Student: The target is a probable chorismate pyruvate-lyase from Pseudomonas putida: MQVVYNFSQPGLQWKQSDHLRSLMTVTSRDWLLDRGSLTRRLRVLSDDDLEVVPLREEVGVILPHEADVLGLQLGAIGGVREVYLVGFGRPWVFARSIIVNSGSIEEGSALLQLGNMPLGDLLFGDGSFQRSEIEVCRYHDACNASARSTYPLWARRSVFKREKMHVLVQEMFLPALWEEMS

The starting binder is this nanobody: QVQLVESGGGLVQPGGSLRLSCAASGFTVGNEFMTWVRQAPGKGPEWIAVILGDDILYRTDSTKGRFTISRDNAKNTLYLQMTSLKPEDTALYYCAKTRFRGGEFVIDYRGPGTQVTVSS

A model of the two together, with the target as the first chain:
């Protein structure tokens, strides 16, 4: 069974944003390369009608490309959180975050008890996290074939770092978000 | 304008199978939270499942393992494959486009439904 929105698809390739800039529209560039809080921006767009649908909060083996960007070995274990960010009742962003604390997995799992609270609120709360450069990819939906019109699925990722804690944030921008702005 | 039209219901014997269709227009099925709901006479509505694309976000226990939800993006159509049908599956079945508000899914728009009757 294949999940339409995930980061485990074969052929997924993360690029530095400059490598794919020419494929972006003005609107997609503005959203993909914004170094501010996506959550705060979505609250503005939705007139504060933003909710979180929690999908997964657990400790588990992370994906190979996630281990690579985090400087970990294949088979590494981390905290895994997956959510939809929902604006005006519609799915706008699929987010998958990996939380690693080199001190202990138990400290990482405390952050997995956010429930319906957006992780971005913690990452941007007091400015204590340093953020890597943003990488982007064009996600190709294996079930895409809508005969009408589909927006290209863009995703981005970056690593937030504070002391021994690393948080990889991966965000896929869903068609309903682009429809809201069109 | 949003429109949902169900089809494929009918009379079937216990143990039989049916595939219901929900043809959508005015929106893209894969981009929305979608559901199948059934309502038997004298009973409240039962949400069978909620999906986004191929992700199943909720599934009721009573049909688990017997009912499968799928979609055809090219036809903008949602399907409910039903197997091992029982008399208690007799109900009006309808699909709906939903929104997630206040921590729960609520119906935004539904179709008129298609009747399924399981009887020997």
């Amino acid at each position: 069974m294949q999940v339409v929105y995930n980061f485990s698809q074969p052929g997924l390739q993360w690029k530095q944003s400059d490598h794919l800039r020419s494929l972006m529209t003005v609107t997609s560039r503005d959203w993909l390369l914004d170094r501010g809080s996506l959550t705060r921006r979505l609250r503005v767009l939705s007139d504060d009608d933003l909710e979180v649908v929690p999908l997964r909060e657990e400790v588990g083996v992370i994906l190979p490309h996630e281990a690579d960007v985090l400087g970990l070995q294949l088979g590494a274990i981390g905290g895994v959180r997956e959510v939809y960010l929902v604006g005006f009742g519609r799915p706008w962003v699929f987010a998958r975050s990996i939380i690693v604390n080199s001190g202990s997995i138990e400290e990482g799992s405390a952050l997995l008890q956010l429930g319906n609270m957006p992780l971005g609120d913690l990452l941007f709360g007091d400015g204590s996290f340093q953020r890597s450069e943003i990488e982007v990819c064009r996600y190709h939906d294996a079930c895409n074939a809508s005969a009408r019109s589909t927006y290209p699925l863009w995703a981005r990722r970056s690593v937030f770092k504070r002391e021994k804690m690393h948080v990889l944030v991966q965000e896929m921008f869903l068609p309903a978000l682009w429809e809201e702005m069109s | 304008q949003v429109q949902l039209v169900e089809s494929g219901g009918g009379l079937v014997q216990p143990g039989g199978s049916l595939r219901l269709s929900c043809a959508a227009s005015g929106f893209t099925v894969g981009n929305e939270f979608m559901t199948w709901v059934r309502q038997a006479p004298g009973k409240g509505p039962e949400w069978i499942a909620v999906i986004l694309g191929d992700d199943i976000l909720y599934r009721t226990d009573s049909t688990k393992g017997r009912f499968t939800i799928s979609r055809d993006n090219a036809k903008n159509t949602l399907y409910l494959q039903m197997t091992s049908l029982k008399p208690e599956d007799t109900a009006l079945y309808y699909c709906a486009k939903t929104r997630f508000r206040g921590g729960e899914f609520v119906i935004d728009y539904r179709g008129p439904g298609t009747q399924v009757t399981v009887s020997s």

How does it sit on the target?

Tutor: Numbering each chain sequentially, without an antibody scheme, the binder's CDR1 rests F33 against target V86, R90 and P91, while its E32 forms a salt bridge with that arginine. In CDR2, L52 lies against target Y5, Y84 and P91. In CDR3, F100 covers target E51 and V53, and R101 pairs with target D49. All structures and effects on binding here are computed, not measured.

Student: What does N31A/E32D/F100Y do to the binder?

Tutor: The modelled interaction is about unchanged, so the start remains the working design. A31 gives up a hydrogen bond to target E179, while the shorter D32 avoids that acid and still pairs with target R90. Y100 keeps the phenylalanine's contacts. Small gains and losses may cancel.

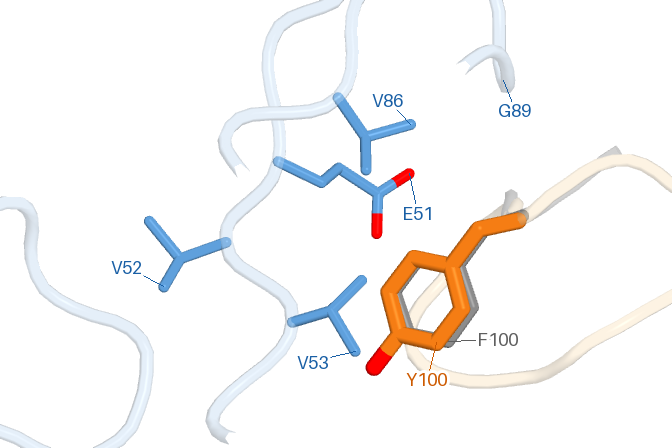
F100Y beside target E51, V53 and G89, with the old side chain gray, the new one orange and target residues blue. In every panel, a dashed line is a polar contact in that particular model; the text counts only contacts that most of the models share.

Student: And T28N/D55M/T98H?

Tutor: This mutant is predicted to weaken binding greatly. Methionine cannot reproduce D55's hydrogen bond to target Y84, whereas T28 and T98 have little contact to lose. No reliable pose emerges, so the cause is uncertain.

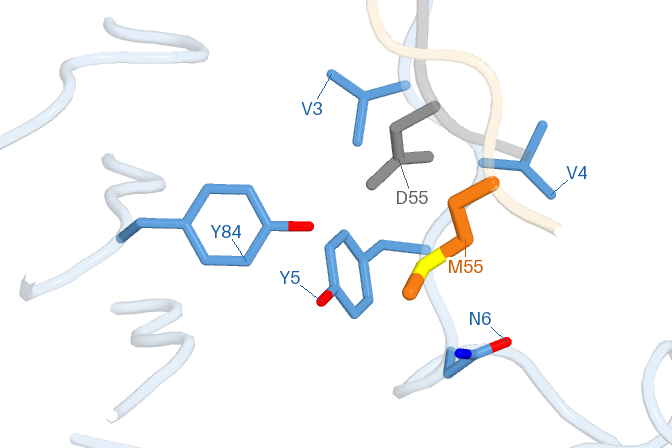
D55M with target Y5, N6 and Y84.

Student: What about E32T/F100W/G103Y?

Tutor: The modelled interaction gets far weaker, and the binder cannot be placed with confidence. The edits remove the charge facing target R90 and enlarge two CDR3 residues beside target E51. Crowding is plausible, but unproven.

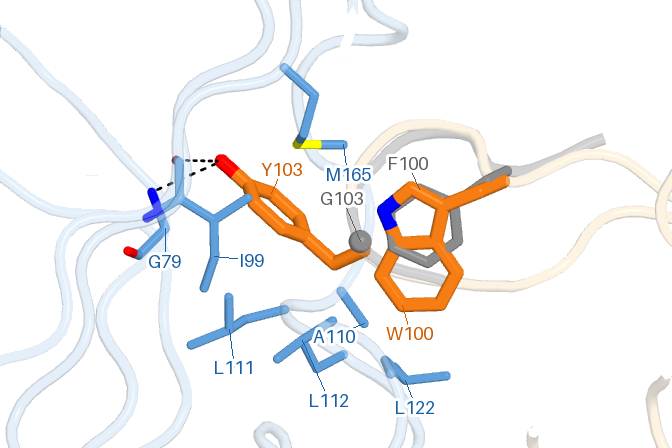
G103Y and F100W, with the old binder overlaid on the new pose near target I99, L111 and L112.

Student: How does T28N/D55N/F100Y fare?

Tutor: It is predicted to strengthen binding and becomes the working design. N28 grazes target R148, N55 loses the hydrogen bond to target Y84, and Y100 retains its packing and its backbone bond to target G89. Those contacts hardly explain the gain, though F33 now also lies against target Y84, which may help by burying aromatic surface.

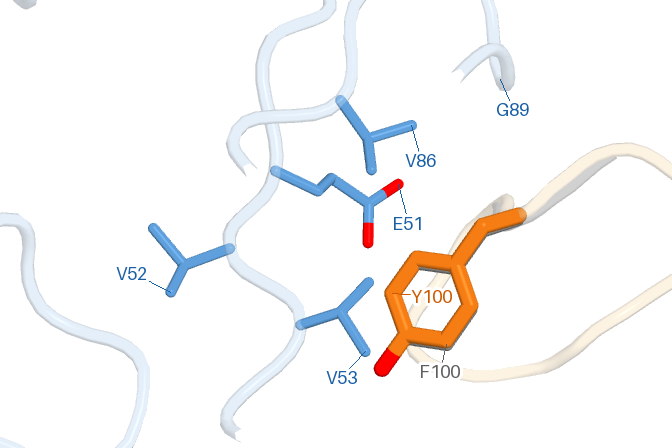
F100Y alongside target E51, V53, V86 and G89.

Student: What follows from D54Q/Y100N/R101H?

Tutor: Predicted binding is much weaker. In CDR2, Q54 loses the hydrogen bonds to target V3. The small, polar N100 keeps its backbone bond but no longer covers target E51 and V53, and the mostly neutral H101 drops the salt bridge to target D49. Any of these could matter.

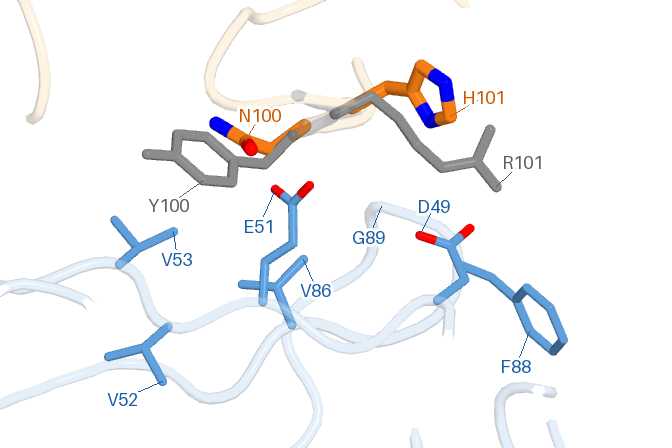
Y100N and R101H near target D49, E51 and V53.

Student: And D54V/R99V/R101N?

Tutor: The modelled interaction again gets far weaker, and the pose shifts. V99 still touches target G89, but V54 trades the bonds to target V3 for packing against target Y5, and N101 cannot form a salt bridge. Losing the same two anchors again suggests that at least one is important.

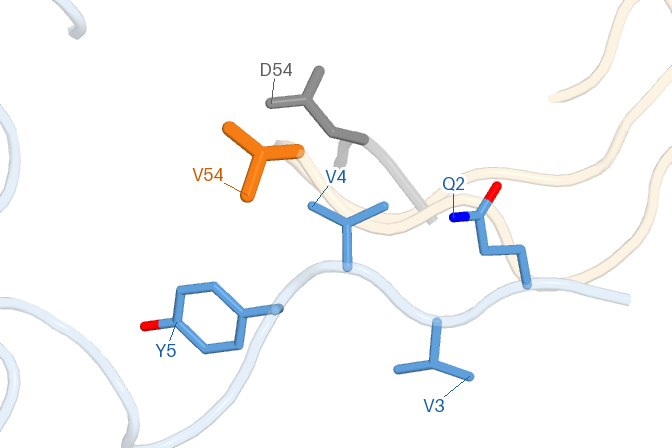
D54V beside target Q2, V3, V4 and Y5.

Student: What does N31A/G53A/T98A give?

Tutor: Slightly stronger predicted binding, and all three edits are carried forward. A31 loses a hydrogen bond to target Y5 but settles against target helix residues P175 and A176. The added methyl at 53 meets target V3 and Y5, while A98 stays peripheral. Extra nonpolar contact may explain the small gain.

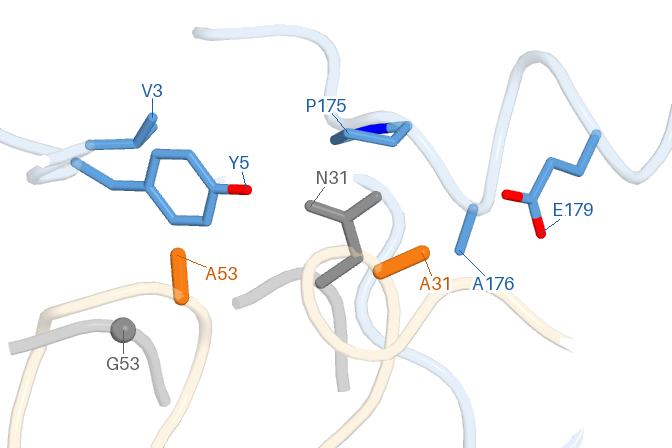
N31A and G53A with target V3, Y5, P175 and A176.

Student: How about A53L/D54S/L57R?

Tutor: That is predicted to weaken binding. L53 reaches further, to target Y84, P91 and L174, but S54 exchanges the bonds to target V3 for others, and R57 leaves target Y84 to bond with the backbone of target P54. The extra packing apparently cannot pay for rearranging CDR2's contacts.

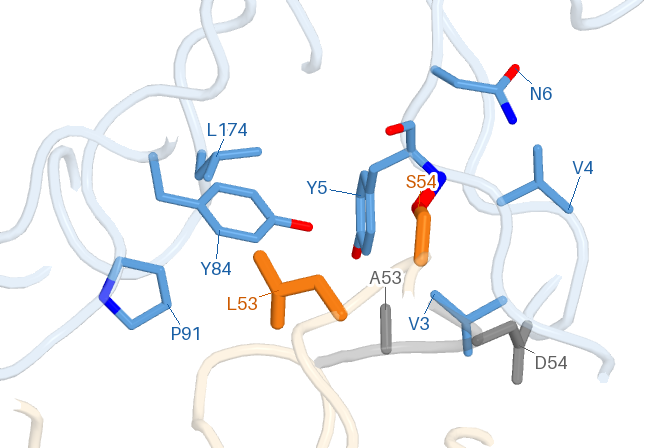
D54S and A53L, with the old binder overlaid on the new pose near target V3, Y5 and Y84.

Student: And A98L/R101K/G102Y?

Tutor: Predicted binding holds about level, so the working design stays. Lysine preserves the salt bridge to target D49, suggesting that either positive side chain serves. Y102 still bonds to target E51 through its backbone, and L98 only brushes target G89.

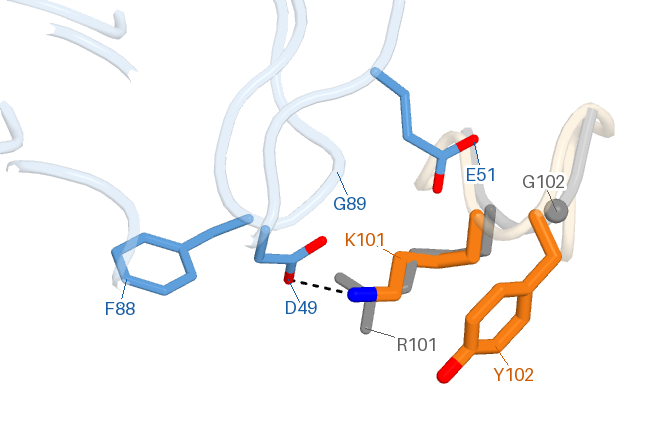
R101K and G102Y near target D49, E51 and F88.

Student: What happens with G30Q/E32Q/A98Q?

Tutor: The modelled interaction hardly changes, and the edits are left behind. Q30 swaps a backbone bond to target Y5 for contact with target V3, and Q98 remains marginal. Q32 loses the salt bridge to target R90 but also the repulsion from target E179, which may compensate.

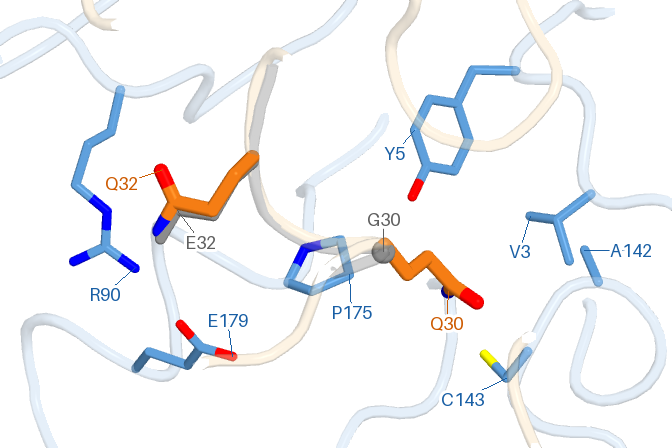
G30Q and E32Q with target V3, Y5, R90 and E179.

Student: And G30D/E32D/D54G?

Tutor: The modelled interaction gets stronger, making this the working design. D30 keeps the backbone bond to target Y5. D32 holds target R90 without sitting close to target E179. G54 sheds its side-chain contacts but retains the backbone bond to target V3, which framework R71 now bonds to as well. Less repulsion and more room could both help, though E32D also appeared in a mutant with no net gain.

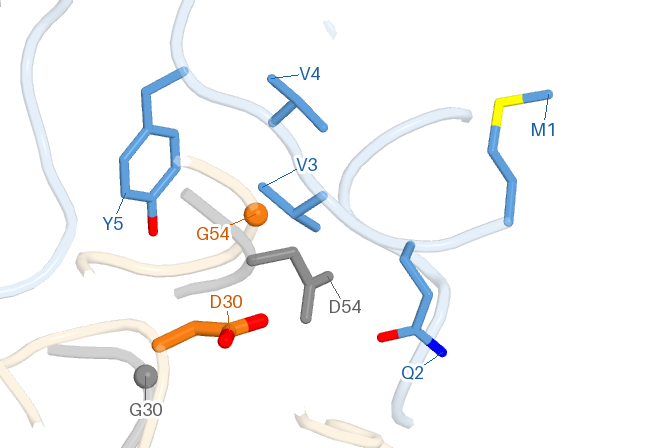
D54G and G30D beside target Q2, V3 and Y5.

Student: What about G54F/R99Q/Y100D?

Tutor: It is predicted to weaken binding sharply, leaving no trustworthy pose. Judging only from the old contacts, F54 may crowd target V3, Q99 may disturb the contacts around target G89, and D100 would replace a ring with an acid beside target E51.

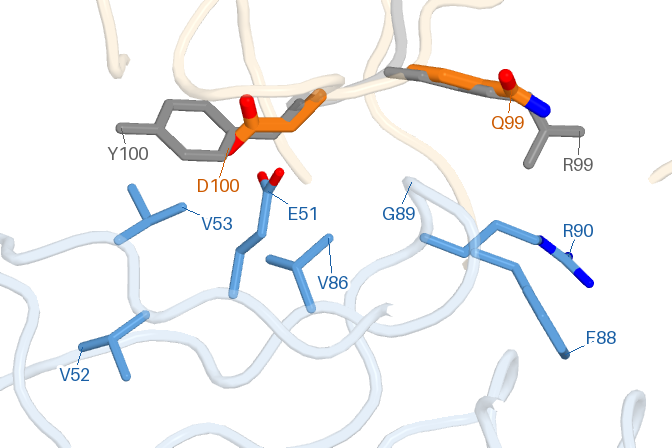
Y100D and R99Q with target E51, V53, G89 and R90.

Student: How does A31V/D32G/Y100M do?

Tutor: The modelled interaction gets much weaker. V31 gains packing on the target helix, and M100 lies against target V53 and V86 while leaving target E51. However, G32 cannot pair with target R90, R101 loses target D49, and F33 parts from target Y84 and V86. These losses seem to outweigh the new nonpolar contacts.

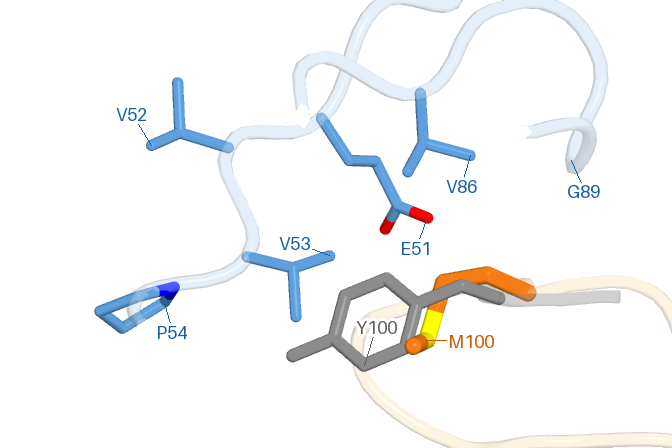
Y100M near target E51, V53, V86 and G89.

Student: And A31N/A53G/Y100V?

Tutor: Predicted binding is much the same, and the working design stands. N31 gains a hydrogen bond to target E179, while G53 loses contact with target Y5. V100 fits against target V53 and V86 and keeps its backbone bond, so a ring appears dispensable here.

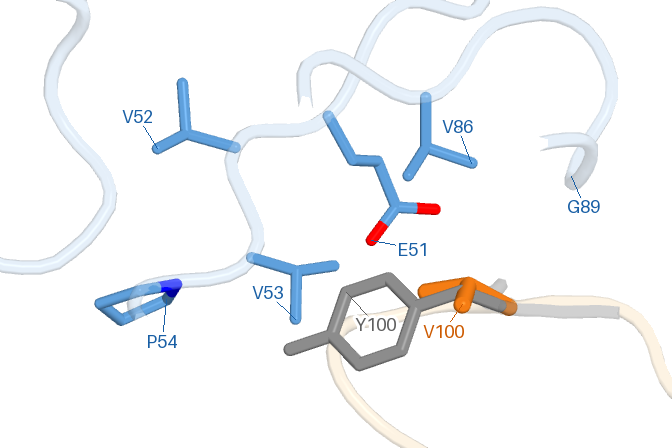
Y100V beside target V53, V86 and G89.

Student: What comes of V29L/A31D/L52A?

Tutor: A large drop in predicted binding. Residue 29 makes no lasting contact either way, but D31 puts a negative charge near target E179, and trimming L52 removes its packing against target Y5 and P91. F33 also loses target Y84, and G54 its bond to target V3. Repulsion and a hollowed hydrophobic patch are both plausible causes.

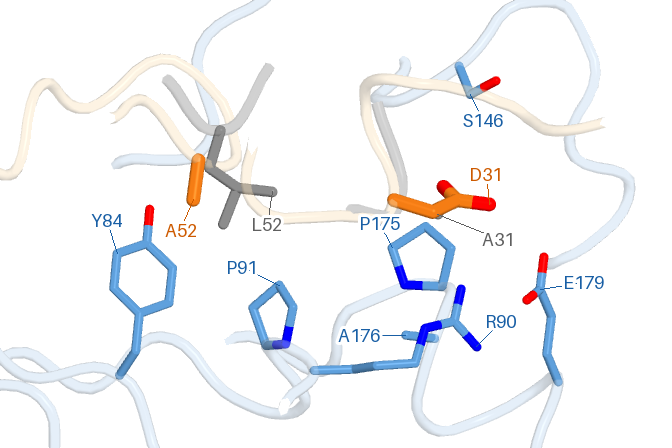
A31D and L52A with target Y84, P91 and E179.

Student: What about A31D/D32N/A53G?

Tutor: The modelled interaction gets far weaker. D31 rests on target P175, N32 reduces the salt bridge with target R90 to a hydrogen bond, G53 loses target Y5, and F33 leaves target Y84. Other mutants tolerate G53 or a neutral residue 32, so suspicion falls on D31, although nothing isolates it.

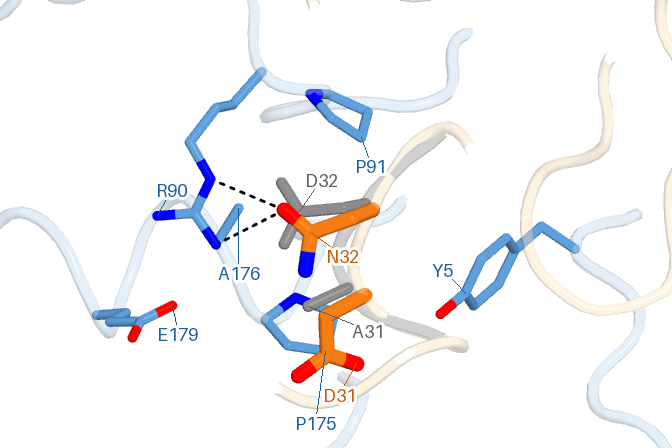
A31D and D32N near target R90, P175 and E179.

Student: And D32E/A53G/N55D?

Tutor: These reversions are predicted to weaken binding. E32 keeps its salt bridge but again approaches target E179. G53 and D55 both stop packing against target Y5, though D55 still bonds to its backbone and adds a bond to target N6. Renewed repulsion and thinner packing may share the blame.

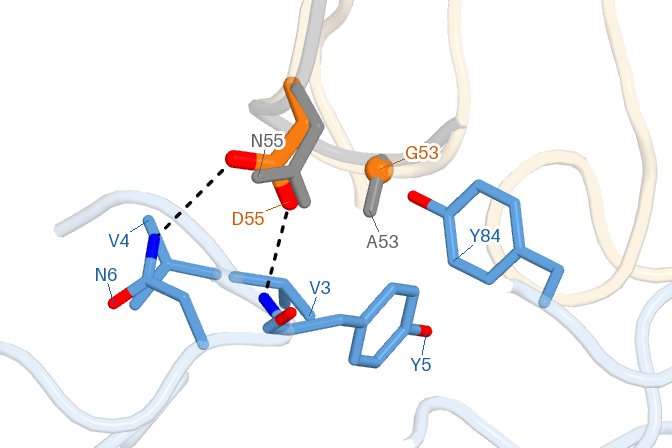
N55D and A53G with target V3, Y5 and N6.

Student: Which design comes out best overall?

Tutor: The one carrying T28N/G30D/N31A/E32D/G53A/D54G/D55N/T98A/F100Y, with a confidently modelled interface and far stronger predicted binding than the start: QVQLVESGGGLVQPGGSLRLSCAASGFNVDADFMTWVRQAPGKGPEWIAVILAGNILYRTDSTKGRFTISRDNAKNTLYLQMTSLKPEDTALYYCAKARYRGGEFVIDYRGPGTQVTVSS

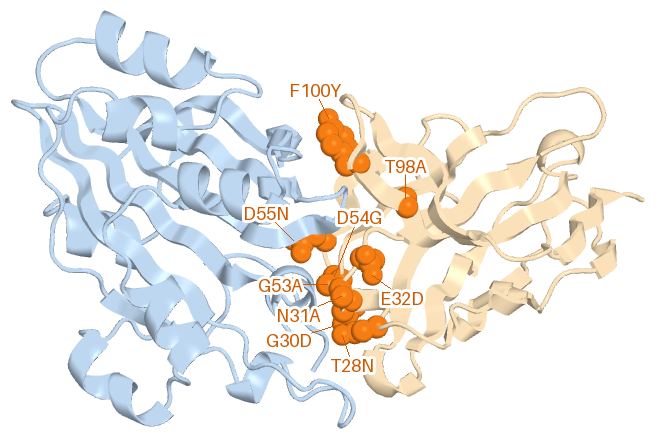
The whole final complex, with the target pale blue, the binder pale orange and side chains that differ from the start as orange spheres.

Student: So what does this target want from a binder?

Tutor: Since the edits come in groups, each preference is an inference. The predictions favor a hydrophobic centre, with binder F33, L52 and L57 covering the patch formed by target Y5, Y84, V86 and P91. Along the target's N-terminal stretch, they favor a compact CDR2: alanine at 53, glycine at 54 with its backbone bonded to target V3, and neutral asparagine at 55.

Around that centre, they favor a short acid at binder 32 facing target R90, and arginine or lysine at 101 facing target D49. Position 100 suits tyrosine, phenylalanine or valine against target V53, while the CDR3 backbone bonds to target G89 and E51. They argue against an acid at binder 31, bulk at 54, a trimmed 52, a small polar residue at 100, and an uncharged 101.